Side-chain swaps in a nanobody modelled against a bacterial cupin domain-containing protein

The target was a bacterial cupin domain-containing protein, or possibly one domain of it: MSTMTAKIEEIRRRWAAQGFSCELWVDPPGARWENFVHATDELVHVLEGEMEFEVEGVCHRLGPGDEILIPAGAVHSARNVGPTTARWLYGYKRS

The starting nanobody, numbered sequentially like the target, was: QVQLQESGGGLVQAGGSLRLSCAASGSTSGIVVMGWYRQAPGKQRELVAHSASNGRTHYADSVKGRFTISRDNAKNTVYLQMNSLKPEDTAVYYCNALLDSYYYTAEQYWGQGTQVTVSS

Computed backbone of the complex, before any changes:
Amino acid sequence: MSTMTAKIEEIRRRWAAQGFSCELWVDPPGARWENFVHATDELVHVLEGEMEFEVEGVCHRLGPGDEILIPAGAVHSARNVGPTTARWLYGYKRS
Amino acid sequence: QVQLQESGGGLVQAGGSLRLSCAASGSTSGIVVMGWYRQAPGKQRELVAHSASNGRTHYADSVKGRFTISRDNAKNTVYLQMNSLKPEDTAVYYCNALLDSYYYTAEQYWGQGTQVTVSS
């Protein structure tokens, strides 16, 4: 089991304990996901690269190990702002 | 699949008030956020306010304290109460609806706009 795989599984277990799903997403440089919204809370954890998450007009620059919660109903955007591929986890609160 | 119908625009003197309404119809069950944007001639469209179905709200700094967004989820209708209006608030106001963005599909709908004109 790779170090990255072990890290993902630790985060998945921690998020599951809080009632969140956990999925991996991979963005090439320049990828942008604008004006998203979810009916549930969302957790985000950056594993590799540099991401910008704009939440209700406030920009959060996240690097490896950084984590934020995006509240249900908050309009947000996600952007790979680094020169390399970004890998990050997202999870939604299970009802 | 969602239609948005705005109403309530018009001409008002500076310091006055207007109340905008926007009713959503069609396939509305996926709407999470309804809100208002505005565009003055020669300017980019800008956010005014958002209202989420769970009660969360967000306002642009330029309107905080003067504008209030509210929502009637049963009617799929959002309202914008605009108080202490200034000539700088003159714009076409557009209703917007954002659907739940699961699976990386950002789906949104726009109204046709309603003119608000604030005279000095």

All structures and outcomes below were computed rather than measured, and remain plausible but untested predictions.

1. The mutant L99->M/Y104->H, with both swaps in CDR3, came out ahead of the starting design in the prediction and became the baseline. Methionine, like leucine, only grazed target V37. Y104 had rested against the target's aromatic W25, F36 and Y90, whereas the smaller histidine merely brushed W25. The contacts did not explain the gain, but suggested that a large ring at 104 was dispensable.

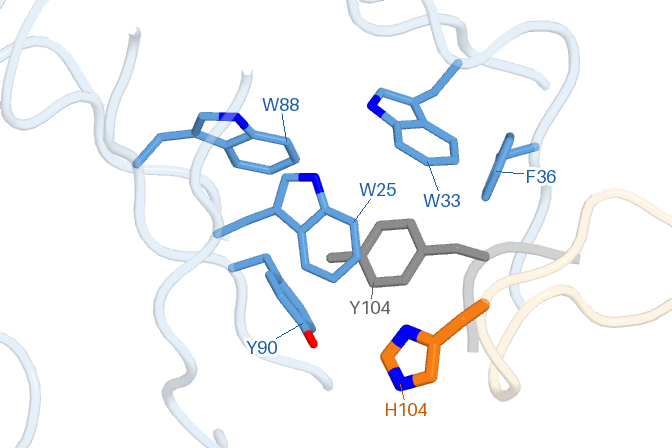
Y104->H beside target W25, W33, F36, W88 and Y90, with the old side chain gray, the new one orange and target residues blue. Here and below, any dashes link polar atoms that lie close in one sampled model; some don't hold up in repeat predictions, and the text doesn't count them.

2. H50->Y/A106->N, in CDR2 and CDR3 respectively, was predicted to stabilize the complex and was carried forward. H50 had only leaned on target V75. The longer tyrosine kept that contact, reached target E56 and hydrogen-bonded to both E56 and the V75 backbone. Asparagine retained alanine's contact with target F36, while its amide bonded to the target backbone at E34 and N35. Each swap added polar contacts without sacrificing packing, so either or both may have helped.

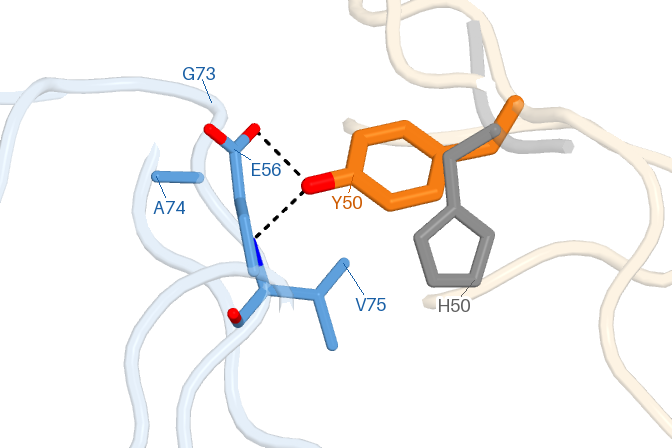
H50->Y with target E56, G73, A74 and V75.

3. With A52->S/S101->H, the mutant fell behind the baseline in the prediction. In CDR2, serine added a hydrogen bond to the backbone of target G73. In CDR3, however, S101 had fitted against target F36 and bonded to the V37 backbone through both its main chain and its hydroxyl. Histidine kept only a main-chain bond to target H38, probably because its ring was too large for so close an approach.

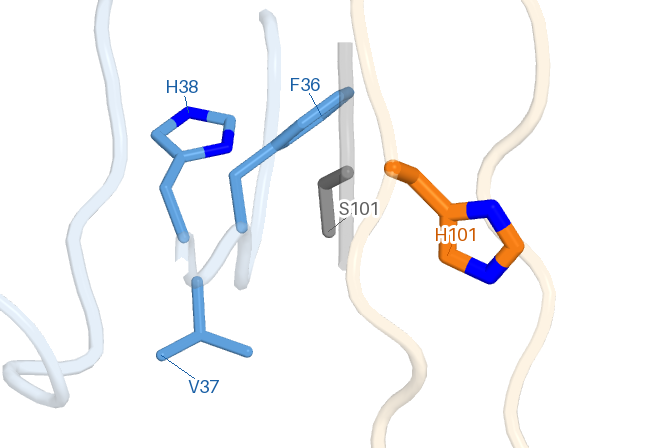
S101->H with target F36, V37 and H38.

4. The CDR2 mutant N54->D/H58->M came out far behind, and no reliable binding arrangement was predicted. N54 had hydrogen-bonded to the backbone of target A72, and H58 had lain against target E56. Aspartate lacks asparagine's ability to donate a side-chain hydrogen bond, and methionine offers a glutamate no polar partner. Either change could have been responsible.

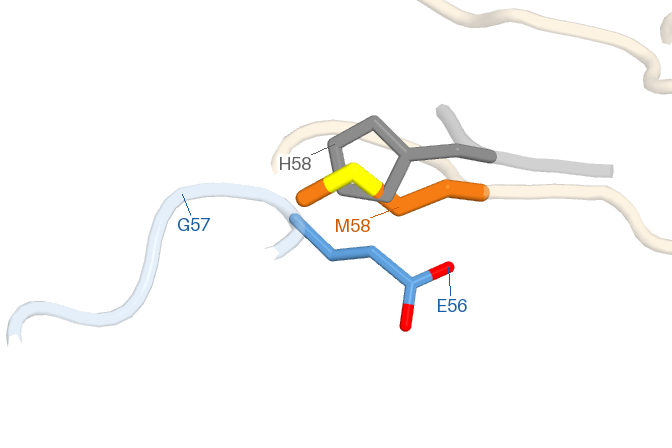
H58->M with target E56 and G57.

5. V33->A/Y50->H was predicted to destabilize the complex severely. Shortening V33 in CDR1 preserved its contact with target V37 but not V75. Restoring histidine at 50 left only packing on V75, without the tyrosine's hydrogen bonds. Binder S101 also lost its bonds to the V37 backbone, suggesting that the disturbance had spread to CDR3.

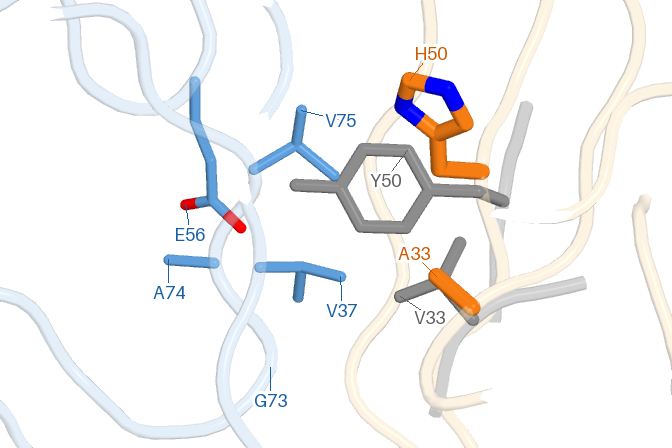
Y50->H and V33->A with target V37, E56, G73, A74 and V75.

6. The prediction placed H58->N/L98->Y far behind the baseline. Asparagine still lay against target E56, and tyrosine at CDR3 position 98 kept leucine's contacts with target V37 and V75 while extending to N35. The ring may have crowded this site, but the contacts themselves offered no clear explanation.

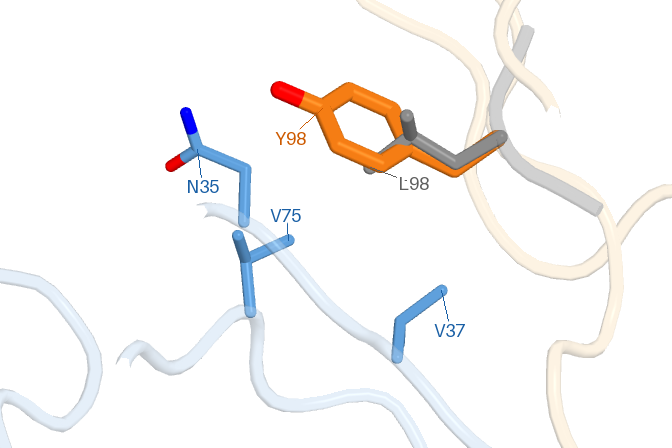
L98->Y with target N35, V37 and V75.

7. N54->L/Y102->L also came out far behind in the prediction, with no dependable placement on the target. In the baseline, Y102 in CDR3 had rested on target Y92, an aromatic pairing that leucine could not reproduce. Nor could leucine at 54 supply the amide that bonded to the backbone of target A72. The two effects could not be separated.

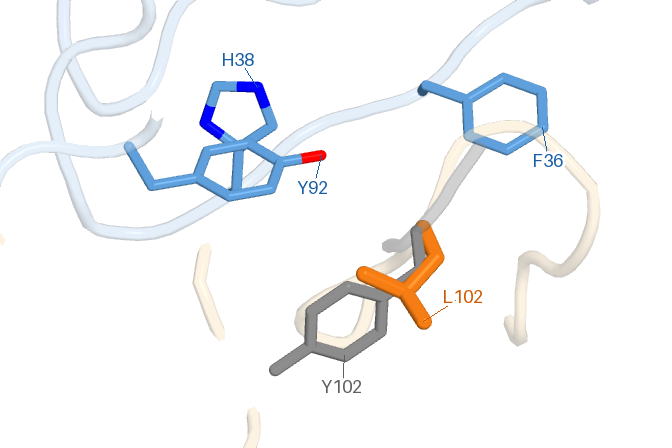
Y102->L with target F36, H38 and Y92.

8. Y102->G/Y103->P came out ahead in the prediction and became the new baseline. These neighbouring CDR3 tyrosines had lain against target Y92 and Y90, respectively; glycine now only skimmed target F36, and proline lightly met Y90. Since packing decreased, the benefit may have come from loop shape, as glycine permits unusual backbone angles and proline restricts them. Y102 was thus dispensable here, which cast more suspicion on N54->L in the previous mutant.

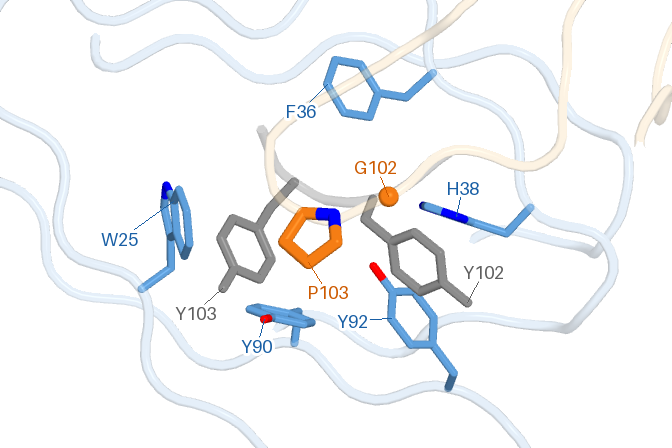
Y103->P and Y102->G with target W25, F36, H38, Y90 and Y92.

9. A large destabilization was predicted for V32->I/A52->R. In CDR1, isoleucine kept valine's contact with target V37 but lost A39. Arginine, replacing a small residue against target G73, formed a salt bridge with target E56 and bonded to the A72 and G73 backbone. Meanwhile, binder R56 lost its own salt bridge to E56, Y50 its bond to V75, and N54 its bond to A72. The arginine appeared to displace established interactions, and new packing of binder D100 on target H38 and A39 did not compensate.

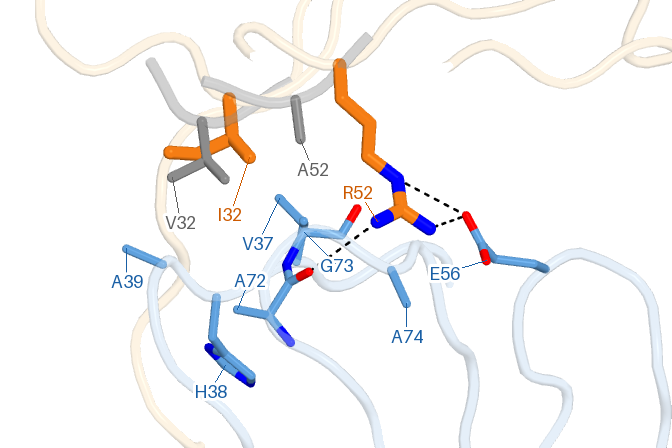
V32->I and A52->R with target V37, H38, A39, E56, A72, G73 and A74.

10. G102->I/P103->L finished behind the baseline in the prediction. Isoleucine made only glancing contact with target H38 and Y92, leucine found no lasting partner, and nearby binder D100 lost its hydrogen bond to the backbone of target A39. This was consistent with glycine and proline shaping the loop in a way that larger hydrophobic residues did not.

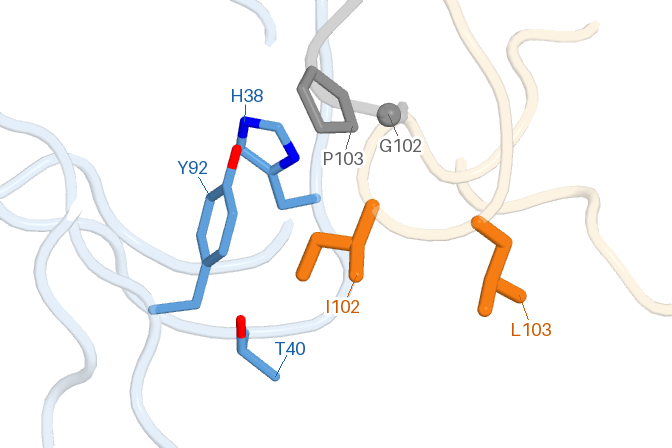
P103->L and G102->I with target H38, T40 and Y92, the old binder laid onto the new pose.

11. The mutant V32->I/N106->D was predicted to destabilize the complex. This time isoleucine retained contact with both target V37 and A39. Aspartate stayed against target F36 but lost the backbone bonds to E34 and N35, as would be expected if they required asparagine's amide as a donor. The bond from binder D100 to A39 also disappeared.

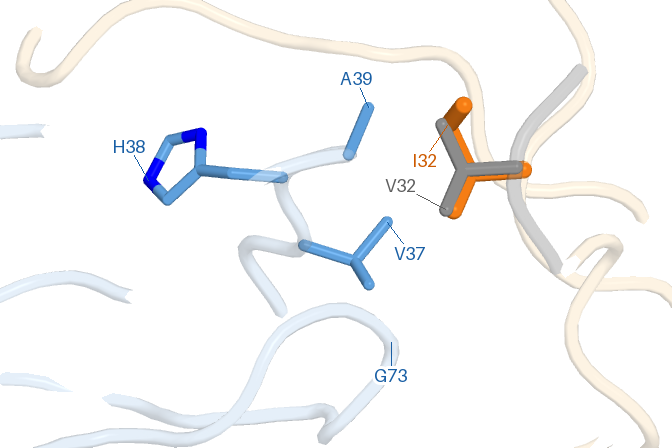
V32->I with target V37, H38, A39 and G73.

12. Y50->K/L98->I came out far behind, and the prediction yielded no trustworthy complex. Although lysine could in principle pair with target E56, it lacked the ring and hydroxyl with which Y50 had engaged both E56 and V75. Isoleucine, branched closer to the backbone than leucine, may also have fitted differently against target V37 and V75.

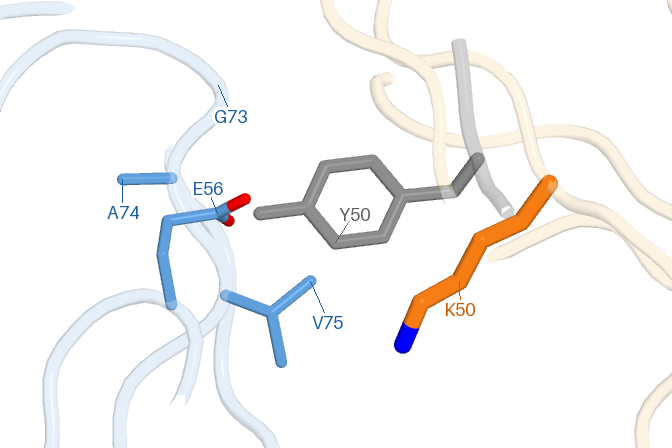
Y50->K with target E56, G73, A74 and V75.

13. For the CDR3 mutant D100->R/S101->T, the prediction was again far behind the baseline, with the nanobody's position left uncertain. D100 and S101 had together held the target backbone from V37 to A39. Arginine reversed the charge and added length, while threonine put a methyl group beside a closely fitted hydroxyl. Either might have disrupted this attachment.

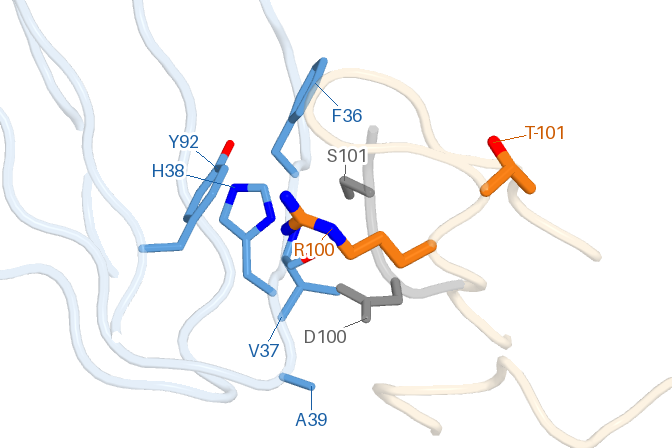
S101->T and D100->R with target F36, V37, H38, A39 and Y92, the mutant laid onto the earlier design's pose.

14. L98->K/H104->A was predicted to stabilize the complex, and both swaps entered the baseline. Lysine preserved leucine's contacts with target V37 and V75, presumably through the hydrocarbon part of its flexible side chain. H104 had by now been only grazing target W33, whereas alanine settled against W25. A small residue may have let the loop sit closer, although neither swap was tested alone.

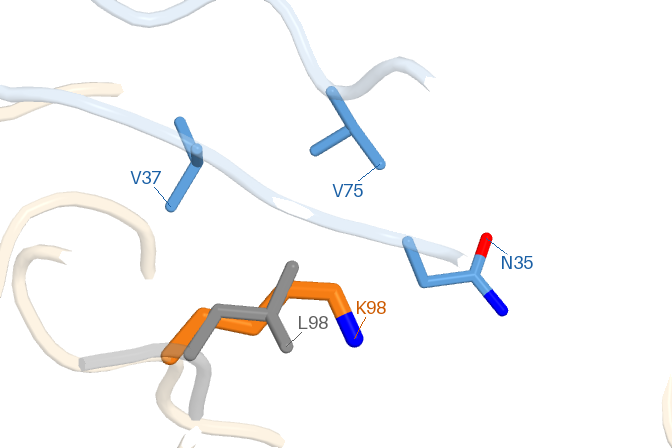
L98->K with target N35, V37 and V75.

15. Y50->W/T105->P fell far behind in the prediction. Tryptophan still covered target V75 but made none of tyrosine's hydrogen bonds, so an aromatic ring alone seemed insufficient. In CDR3, proline gave up threonine's faint contact with target F36. Binder K98 also parted from target V37, and A104 from W25, possibly because proline altered the loop's course.

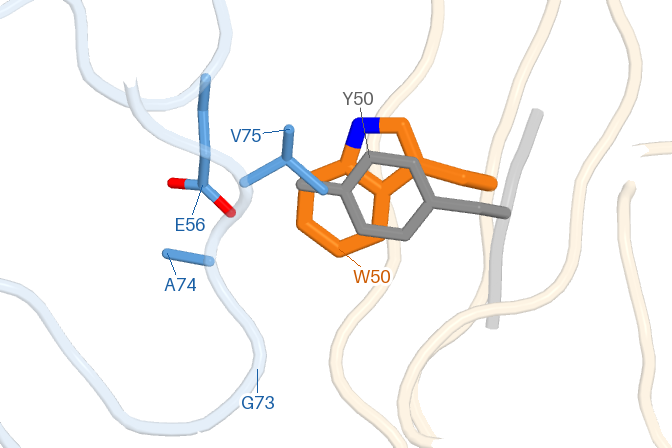
Y50->W with target E56, G73, A74 and V75.

16. The prediction put V33->I/A52->N behind the baseline. Isoleucine matched valine's contacts with target V37 and G73, but asparagine only brushed A72 and G73, where alanine had sat snugly on G73. Binder V32 gained contact with target H38, while N54 lost its bond to A72 and R56 drew away from G73 and A74. The added bulk may have pushed CDR2 off this target loop.

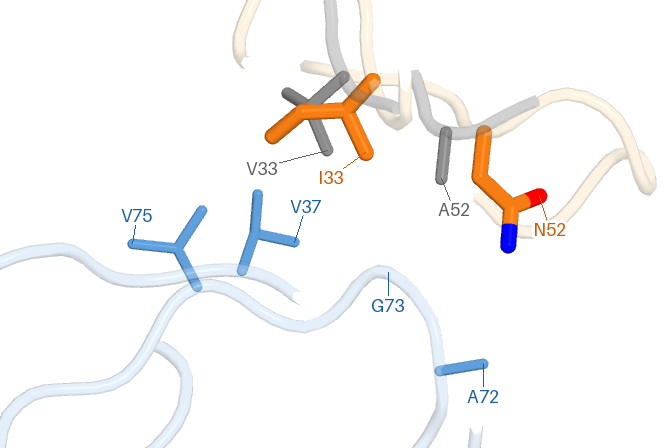
V33->I and A52->N with target V37, A72, G73 and V75.

17. Y50->R/N106->S was predicted to make the complex less stable. Arginine formed a salt bridge with target E56 and still touched V75, but lost the bond to its backbone. The shorter serine remained against target F36 without bonding to E34 or N35, and binder K98 lost contact with target V37. The new charge pair apparently did not offset these losses.

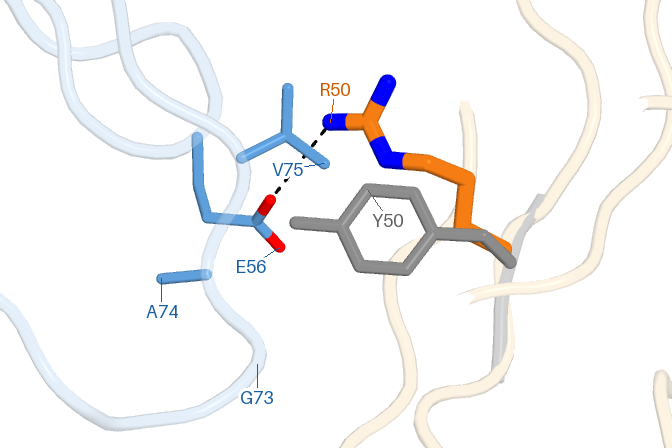
Y50->R with target E56, G73, A74 and V75.

18. Y50->K/D100->S came out far behind, with no credible docking predicted. Besides losing the tyrosine, the mutant lacked the aspartate that had lain against target A39 and bonded to its backbone. Lysine at 50 had now given the same result with different partner swaps, which implicated it without clearing serine.

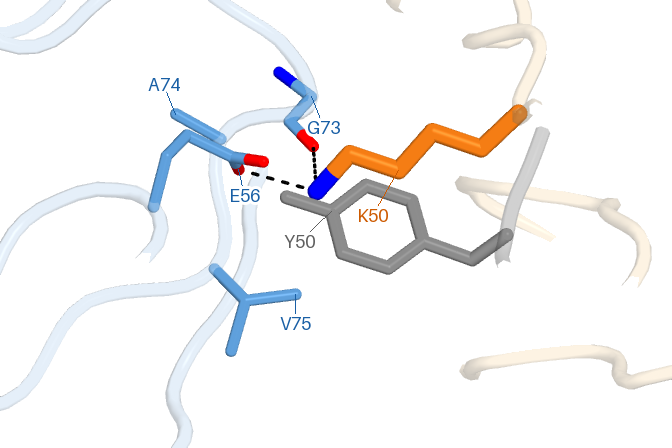
Y50->K with target E56, G73, A74 and V75.

19. The CDR3 mutant S101->G/T105->K ended behind the baseline in the prediction. Glycine kept the main-chain bonds to target V37 and H38 but lost serine's hydroxyl bond to V37 and its contact with F36. Lysine, like threonine, scarcely met F36. Binder V32 gained contact with target H38, but A104 left W25 and N106 lost its bond to N35, suggesting that the serine side chain helped to position the loop.

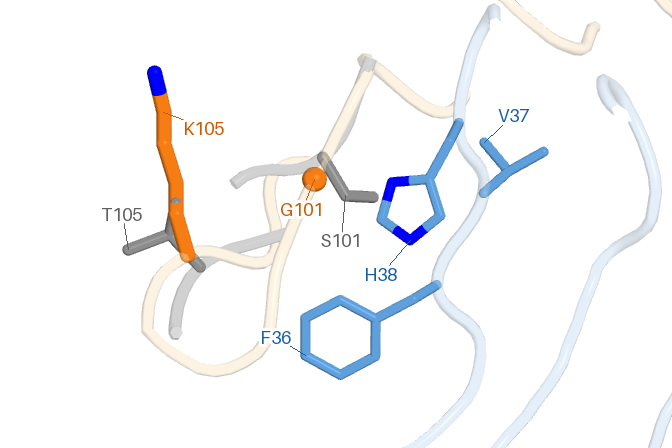
S101->G and T105->K with target F36, V37 and H38.

The best design overall was mutant 14, which came out far ahead of the start and had a confidently predicted interface. It carried H50->Y/L98->K/L99->M/Y102->G/Y103->P/Y104->A/A106->N.

Its sequence was: QVQLQESGGGLVQAGGSLRLSCAASGSTSGIVVMGWYRQAPGKQRELVAYSASNGRTHYADSVKGRFTISRDNAKNTVYLQMNSLKPEDTAVYYCNAKMDSGPATNEQYWGQGTQVTVSS

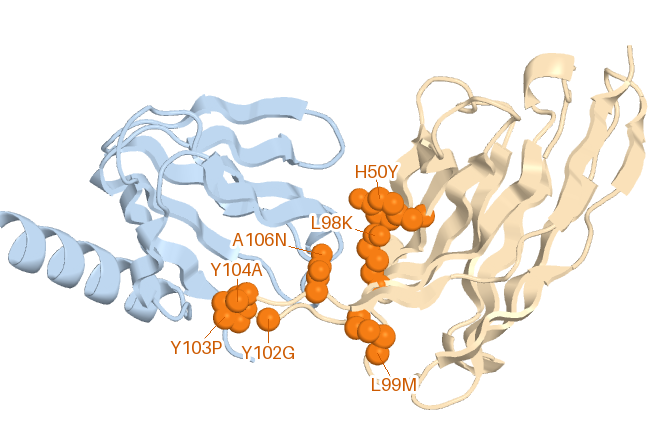
The whole final complex, with the target pale blue, the binder pale orange and side chains that differ from the start as orange spheres.

Because swaps were always paired, the preferences of single positions remained inferences. Taken together, the predictions favored a binder that hydrogen-bonded to the target's exposed backbone. Along target E34 to A39, this meant an amide at binder 106, a small hydroxyl side chain at 101 and aspartate at 100. At target E56 and the P71 to V75 loop, it meant tyrosine at binder 50, combining a ring with a hydroxyl, supported by asparagine at 54, the salt-bridging arginine at 56 and histidine at 58.

Around these polar contacts, the predictions favored modest packing: valines at binder 32 and 33 against target V37, alanine at 52 against G73, and flexible lysine at 98 across V37 and V75. Near the target's aromatic W25, Y90 and Y92, a compact glycine, proline and alanine at binder 102 to 104 were preferred to the original tyrosines. The changes to avoid were any tested replacement of Y50, S101 or N106, added bulk at 52, a ring at 98, and new salt bridges gained at the expense of existing backbone hydrogen bonds.